# Mutations at the interface of a minibinder and a Synergistota thioesterase family protein

A tyrosine on a strand of the target, a thioesterase family protein from Synergistota, marked the binding site, offering both backbone hydrogen bonding and an aromatic side chain. A 63-residue minibinder paired its second strand with that strand and laid its first helix against a neighbouring helical patch. All structures and effects on binding were computed rather than measured, and they may be mistaken.

Target sequence: MYHEIAISLRVRYSETDQMGIVYYANYLTWFEIGRTEYCRALGIPYTKWEEEGVLLPVVEASCRYLSPARYDDNLTVTTWVEEIKVSSMRFGYRIEREEDKKTLAEGTTRHAFVDKEGKLLRRKHPFYLWIQKLIEEK

Starting binder sequence: MRILEIDATLERDPRGGEITVRLRPPDPRGSRDRDLAEAVRQFFAAVRRTGRLRNRIRVPVDN

Predicted structure:
């Protein structure tokens, strides 16, 4: 039911251990890539957020590791917004291997909306209503 | 330079593991938070070293 944006990437050797298994931390980097491209695809890249004085620090994250990604796998990283509130939002992620359509990982990140001094925003920012409408899409 | 404080937990289930991370303070520089990945790397290194699945760690971050 979410508006989803998907990107493709290929696992690099530098992302893997000597057995060719991806280090768990790199999944979080893949979430960041998906999140960045999600916003770009919607026409509100992170640079536009910054121009409007809205910064999006991560305050919570989770990653469920279901099956390992390996060197040279082709992956689809799918990103959506699960929830938006006045002072925060939560993204959802799914990572799938393209060859066998296997889901390798799922996760979330929660982001606070802050100004450049790091103070929490208490009023709806310019993108709030548009994103809220998007995630309520039928 | 700032210090990011990470409270992280690894849980296991039959299909794999799950990590949860809470960060303090928020990094005001936004969404390109390479520090989250670094924090997770340091967390897993701590798990390997100590065997503990819940750790609080301090990560220096770029200004």
């Amino acid at each position: 039911m979410y508006h989803e944006i998907a990107i493709s990437l290929r696992v690099r050797y530098s992302e893997t251990d000597q057995m060719g298994i991806v280090y768990y931390a790199n999944y979080l980097t893949w979430f960041e890539i998906g999140r960045t491209e999600y916003c770009r695809a919607l026409g509100i890249p992170y640079t536009k957020w910054e121009e409007e004085g809205v910064l999006l620090p991560v305050v919570e994250a989770s990653c469920r590791y279901l099956s390992p990604a390996r060197y040279d796998d082709n992956l689809t990283v799918t990103t959506w917004v699960e929830e938006i509130k006045v002072s925060s939002m939560r993204f959802g992620y799914r990572i799938e291997r393209e060859e066998d359509k296997k889901t390798l990982a799922e996760g979330t990140t929660r982001h606070a909306f802050v100004d450049k001094e790091g103070k929490l925003l208490r009023r709806k920012h310019p993108f709030y209503l548009w994103i809220q409408k998007l995630i309520e899409e039928k | 330079m700032r210090i990011l404080e990470i409270d992280a937990t690894l849980e296991r289930d039959p299909r794999g593991g799950e990590i949860t991370v809470r960060l303090r303070p928020p990094d005001p520089r936004g969404s390109r938070d390479r520090d989250l990945a670094e924090a997770v790397r340091q967390f897993f290194a701590a798990v390997r070293r100590t065997g503990r699945l819940r750790n609080r760690i301090r990560v220096p971050v770029d200004n």

Each step mutated the running best and was compared with it. Mutations were carried forward only where stated.

## The first helix and the loop before it

Step 1 changed binder valine 40 to histidine, and predicted binding was much weaker. The valine, in the first helix, had rested against target Ala25 and Leu28, whereas the variant could not be placed reliably on the target. In this setting, the larger, more polar ring may have been hard to accommodate.

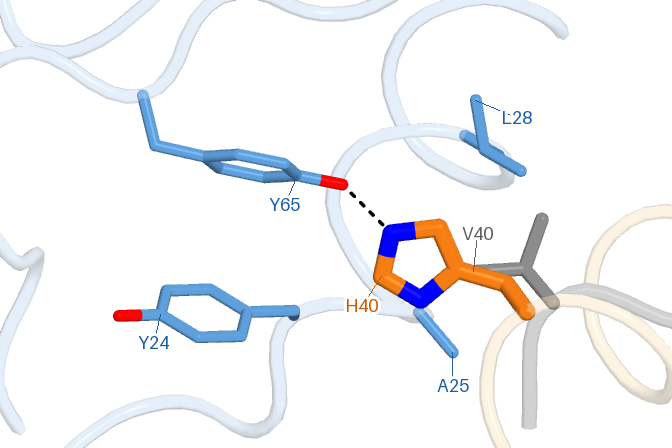
Valine 40 to histidine near target Tyr24, Ala25, Leu28 and Tyr65, with the old side chain gray, the new one orange and target residues blue. In every panel, a dashed line is a polar contact in that particular model; a bond that most other predictions lack is treated as absent in the text.

Step 2 combined binder proline 28 to phenylalanine with phenylalanine 44 to leucine, leaving predicted binding about the same. The loop proline had only grazed target Leu55 and Gly118, while the new ring lay against Val114 and Leu120. In the helix, Leu44 preserved the contact with target Tyr24, and binder Ala37 settled against target Ala25. The added packing brought no evident benefit, although opposing effects could have cancelled.

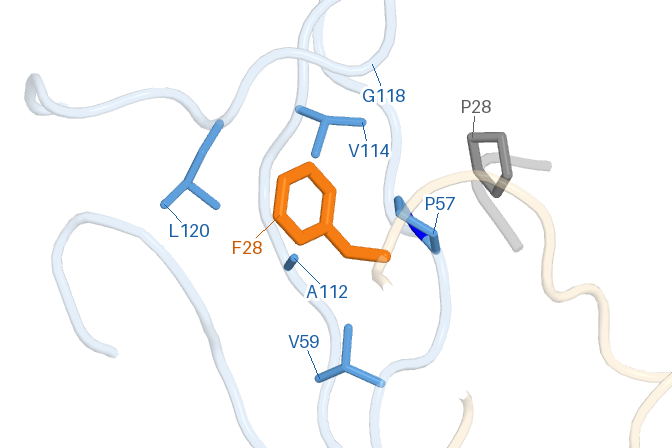
Proline 28 to phenylalanine, with the old binder overlaid on the new pose, near target Pro57, Val59, Ala112, Val114, Gly118 and Leu120.

In step 3, binder serine 31 to alanine and arginine 32 to threonine made little difference to predicted binding. Neither loop residue had held a steady contact, and Thr32 also made none. Ala31 formed a backbone hydrogen bond with target Val58, and binder Phe44 reached target Tyr65, without an apparent net gain.

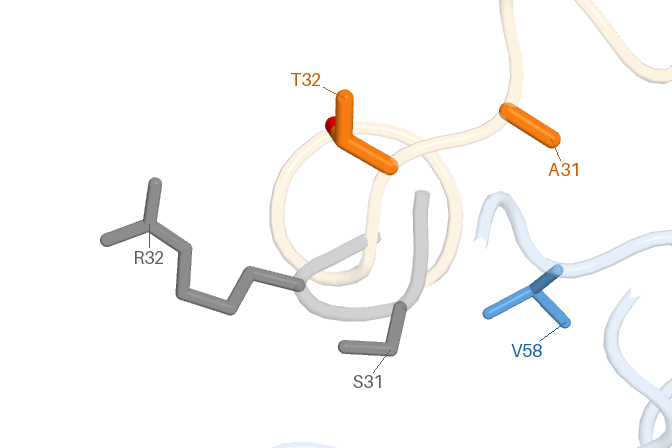
Serine 31 to alanine and arginine 32 to threonine near target Val58, with the old binder overlaid on the new pose.

Step 4 paired binder aspartate 35 to tyrosine with valine 40 to histidine and gave far weaker predicted binding. Asp35, in the helix, had no lasting target contact, while Val40 had met target Ala25 and Leu28. No dependable complex emerged. Histidine alone had done the same, so the tyrosine's effect could not be judged.

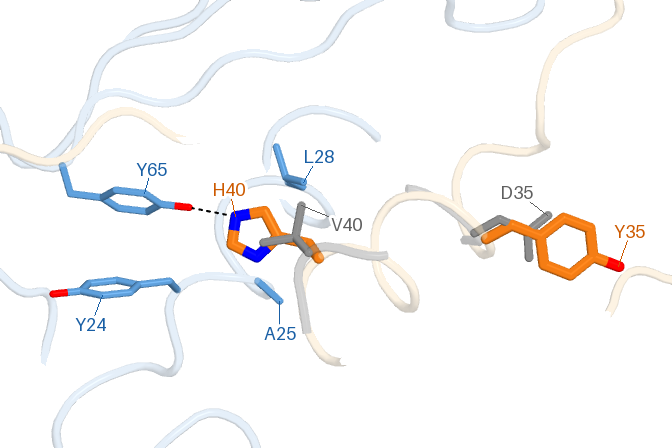
Valine 40 to histidine and aspartate 35 to tyrosine, with target Tyr24, Ala25, Leu28 and Tyr65.

When step 5 changed binder leucine 36 to arginine, predicted binding became much weaker. The leucine had reached from the helix to target Leu28 and Ala61, and the variant had no convincing placement. A charged group was probably costly to bury against these nonpolar side chains.

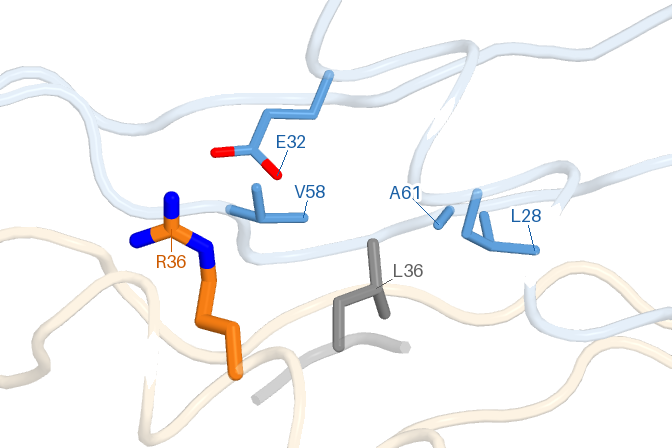
Leucine 36 to arginine, overlaid on the earlier pose, among target Leu28, Glu32, Val58 and Ala61.

Step 6, binder proline 28 to lysine, left predicted binding essentially unchanged. Glancing contact with target Leu55 and Gly118 gave way to equally light contact with Glu117 and Gly118. Although an opposite charge lay nearby, the lysine formed no salt bridge.

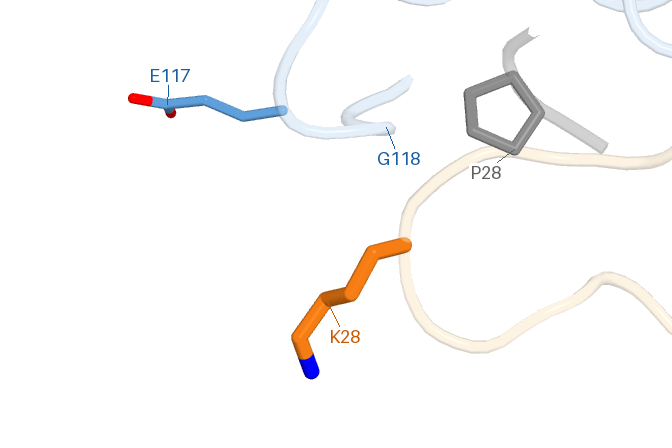
Proline 28 to lysine near target Glu117 and Gly118, with the old binder overlaid on the new pose.

Step 7 changed binder alanine 37 to valine, and predicted binding was stronger. The alanine had only brushed target Ala25 and Thr29, whereas valine sat against Ala25 and Leu28. Its extra methyl groups probably filled nonpolar space between the helices. This variant became the running best.

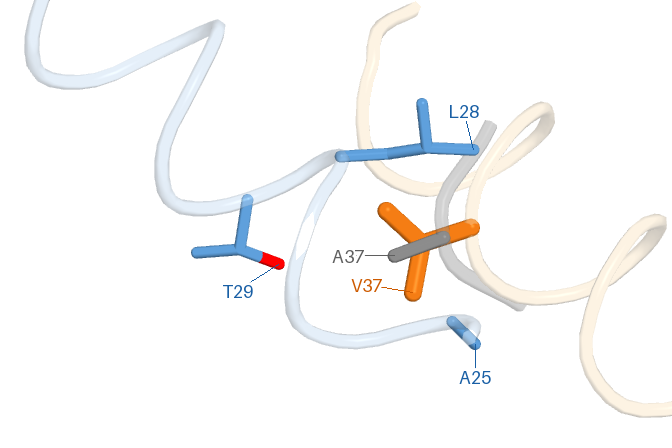
Alanine 37 to valine beside target Ala25, Leu28 and Thr29.

With Val37 in place, step 8 changed binder valine 40 to histidine, which made predicted binding far weaker. Packing against target Ala25 and Leu28 gave way to an uncertain placement of the whole binder. Val37 alone evidently did not create a setting that suited the ring.

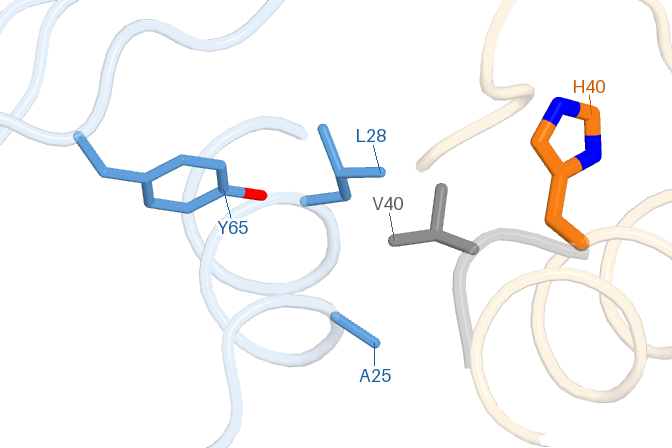
Valine 40 to histidine, overlaid on the earlier pose, near target Ala25, Leu28 and Tyr65.

## The charged residues and the nonpolar patch

Step 9 changed binder arginine 22 to glutamate, with much weaker predicted binding as the result. The arginine, on the second strand, had formed a salt bridge with target Glu60, but the glutamate merely skimmed Ala61. Target Arg64 also lost its salt bridge with binder Asp13 and its proximity to the like-charged binder Arg15. Repulsion between the glutamates may have disturbed the paired strands.

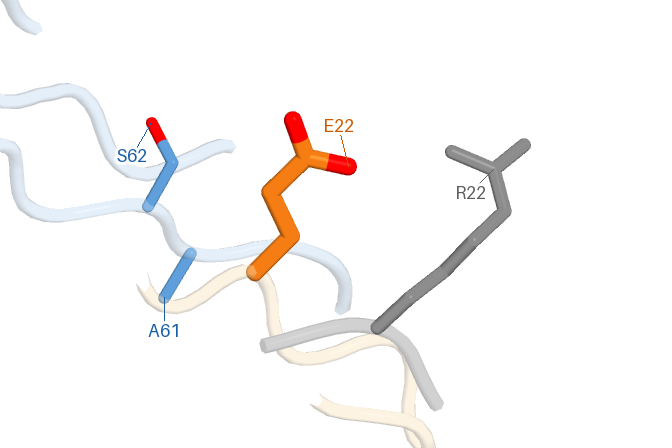
Arginine 22 to glutamate near target Ala61 and Ser62, with the old binder overlaid on the new pose.

In step 10, binder aspartate 13 to alanine and leucine 36 to methionine together made predicted binding stronger. The loop alanine gave up the salt bridge with target Arg64. Where Leu36 had met target Leu28, Val58 and Ala61, the flexible, nonpolar methionine retained only Val58. These contacts did not explain the gain, and neither mutation could be credited alone. Both were carried forward.

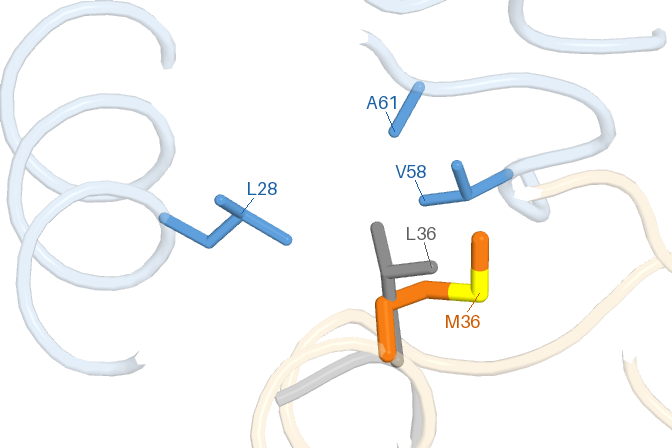
Leucine 36 to methionine among target Leu28, Val58 and Ala61.

Step 11 changed binder arginine 15 to aspartate and aspartate 33 to arginine; predicted binding was far weaker. Arg15, in a loop, had sat near the like charge of target Arg64. Asp33, in the helix, had lain against the similarly acidic target Glu32 while forming a salt bridge with target Arg35. The variant could not be positioned reliably. Setting an arginine against Arg35 may have outweighed any relief of repulsion, but the mutations were not tested separately.

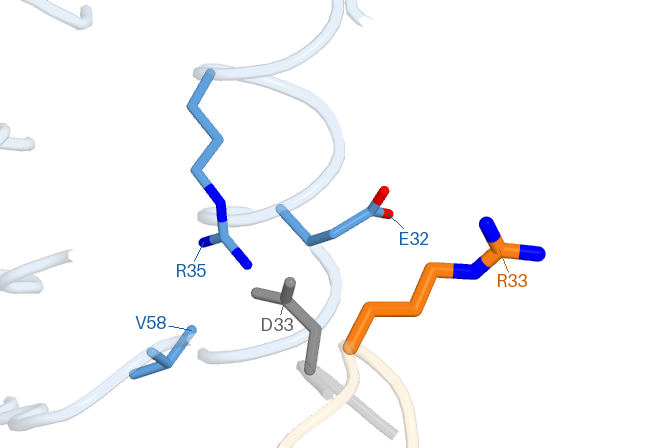
Aspartate 33 to arginine with target Glu32, Arg35 and Val58.

Changing binder valine 37 to asparagine in step 12 left predicted binding much weaker. Packing against target Ala25 and Leu28 was exchanged for a hydrogen bond to Thr29, and binder Ser31 gained one to the backbone of target Val58. An amide must shed water to enter an interface, and the new bonds apparently did not repay that cost and the lost packing.

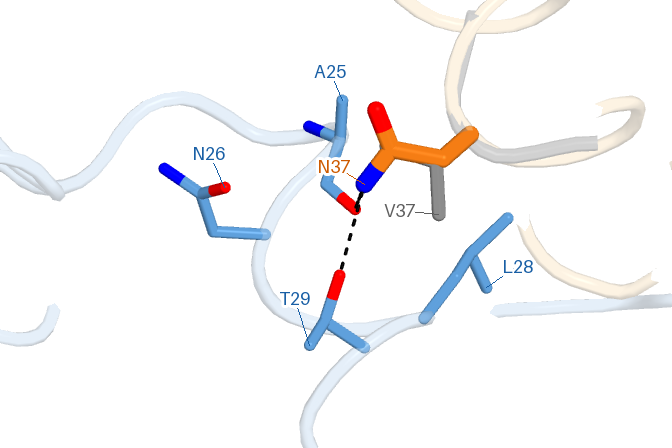
Valine 37 to asparagine beside target Ala25, Asn26, Leu28 and Thr29.

## The target's tyrosines and the paired strands

Step 13, binder phenylalanine 44 to methionine, gave stronger predicted binding. Both side chains reached from the helix to target Tyr24, so the contacts alone did not account for the difference. A slimmer, more flexible chain may have let the helix settle more comfortably. Met44 joined the running best.

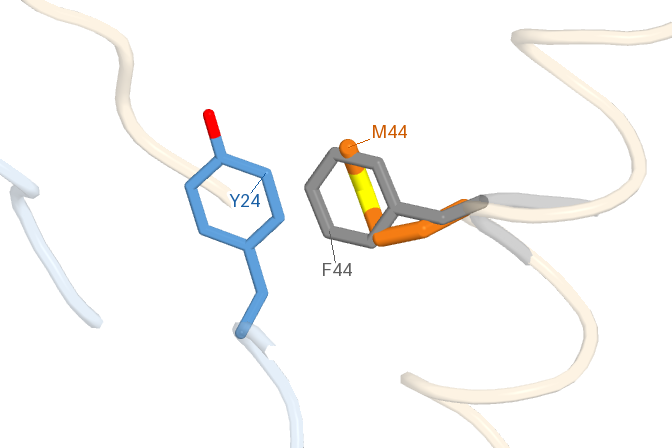
Phenylalanine 44 to methionine beside target Tyr24.

Step 14 combined binder glutamate 18 to alanine with valine 40 to histidine, and predicted binding became stronger. Glu18, in a loop, had formed a salt bridge with target Arg64 and leaned on Leu66, whereas alanine only grazed Arg64, Tyr65 and Leu66. His40 kept the valine's packing against target Tyr24, Ala25 and Leu28 and added a hydrogen bond to Tyr65. Binder Arg22 also regained its salt bridge with target Glu60, and binder Pro28 met target Val59.

The same histidine had accompanied much weaker predicted binding in steps 1, 4 and 8, so its effect appeared to depend on its surroundings. Ala18, the mutations kept in steps 10 and 13, or some combination may have allowed it to fit. Neither new mutation was isolated in this background, and both were carried forward.

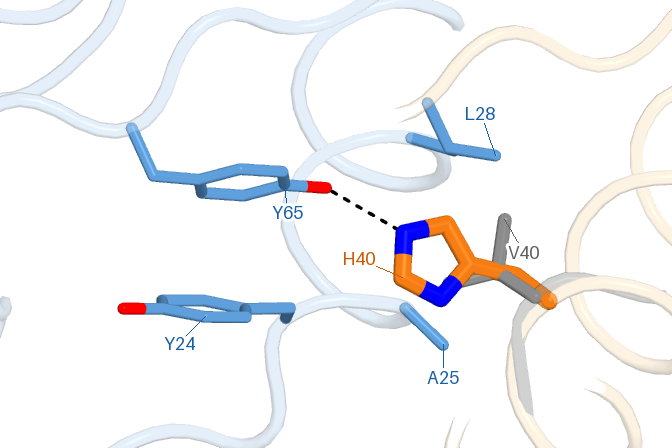
Valine 40 to histidine among target Tyr24, Ala25, Leu28 and Tyr65.

In this new background, step 15 changed binder arginine 22 to glutamate, and predicted binding was far weaker. The arginine had lain against target Glu60 in a salt bridge, and the variant yielded no trustworthy arrangement. As in step 9, facing negative charges were a likely cause.

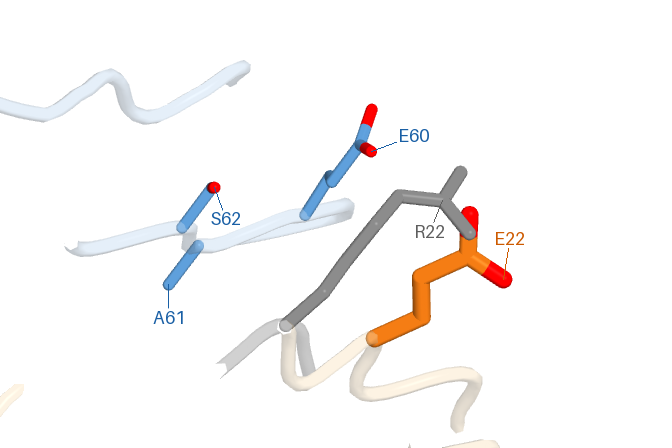
Arginine 22 to glutamate, overlaid on the earlier pose, near target Glu60, Ala61 and Ser62.

Step 16 took binder methionine 44 to tryptophan, making predicted binding much weaker. By then the methionine touched target Tyr24 only lightly, while tryptophan pressed against it. Despite that fuller contact, the bulky, rigid ring may have hindered the seating of the helix.

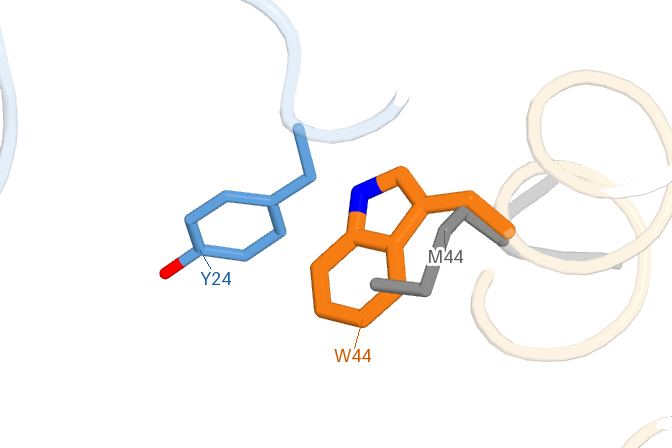
Methionine 44 to tryptophan beside target Tyr24.

After step 17 changed binder arginine 41 to phenylalanine, predicted binding stayed roughly level. The helix arginine had scarcely reached target Ala25, whereas the ring lay against Tyr23 and Ala25. Losses elsewhere may have offset this: binder Arg22 lost its salt bridge to target Glu60, binder Pro28 left target Val59, and binder Ser31 lost a hydrogen bond to the backbone of target Val58.

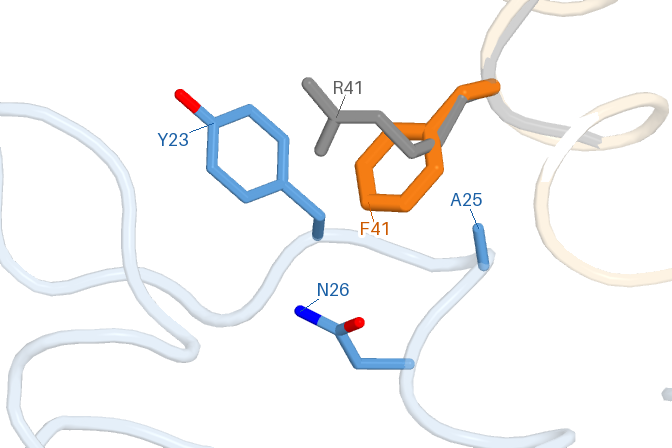
Arginine 41 to phenylalanine near target Tyr23, Ala25 and Asn26.

Step 18 joined binder valine 37 to glutamine with histidine 40 to phenylalanine and produced far weaker predicted binding. Gln37 kept target Leu28 but lost Ala25, forming hydrogen bonds to Thr29 and Glu32. Phe40 retained the histidine's packing and touched target Tyr65, but could not hydrogen bond to it. Binder Pro28 also left target Val59, and binder Ser31 lost a hydrogen bond to target Val58. Either mutation could have been responsible, although the amide at position 37 recalled step 12.

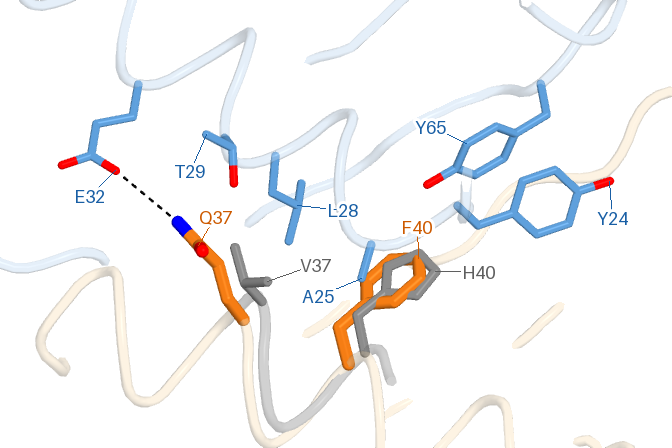
Histidine 40 to phenylalanine and valine 37 to glutamine, with target Tyr24, Ala25, Leu28, Thr29, Glu32 and Tyr65.

## The whole interface

The design from step 14 was the best overall, with far stronger predicted binding than the starting binder and a confidently modelled interface. Its mutations had introduced Ala13, Ala18, Met36, Val37, His40 and Met44.

Final binder sequence: MRILEIDATLERAPRGGAITVRLRPPDPRGSRDRDMVEAHRQFMAAVRRTGRLRNRIRVPVDN

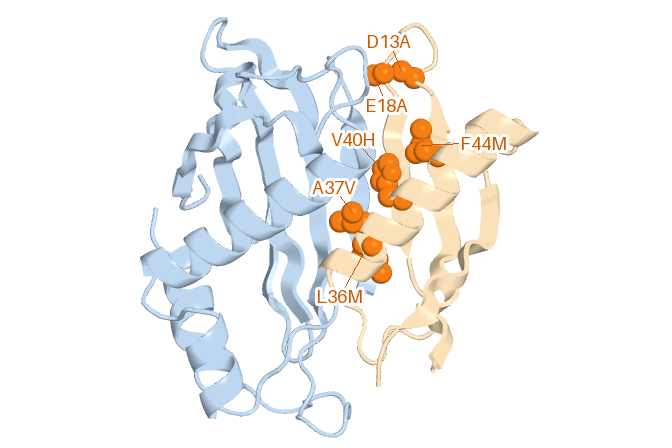
The final complex, with the target pale blue, the binder pale orange and side chains that differ from the start as orange spheres.

The predictions favored a binder that paired with the target's strand while covering the adjacent helical patch. Binder Ile19, Val21 and Leu23 formed backbone hydrogen bonds with target Tyr65, Cys63 and Ala61 respectively, a register shifted by two residues from the start. In the following loop, Pro25 and Pro28 rested on target Val59 and Ser31 bonded to target Val58, although positions 28, 31 and 32 tolerated the substitutions tried.

Among the charges, the predictions favored binder Arg22 opposite target Glu60 and, less certainly, binder Asp33 near target Arg35. Avoiding glutamate at position 22 seemed more important than preserving the salt bridge itself, which was lost without net cost in step 17. Salt bridges to target Arg64 appeared dispensable.

On the binder helix, the predictions favored a nonpolar chain at position 36 against target Val58, a compact nonpolar valine at 37 against target Ala25 and Leu28, and a flexible methionine at 44 near target Tyr24. Position 40 suited a side chain that covered the same patch, with histidine reaching target Tyr65 only in a compatible background. The choices to avoid, by these predictions, were arginine at 36, polar amides at 37 and tryptophan at 44, even where they offered new hydrogen bonds or closer packing.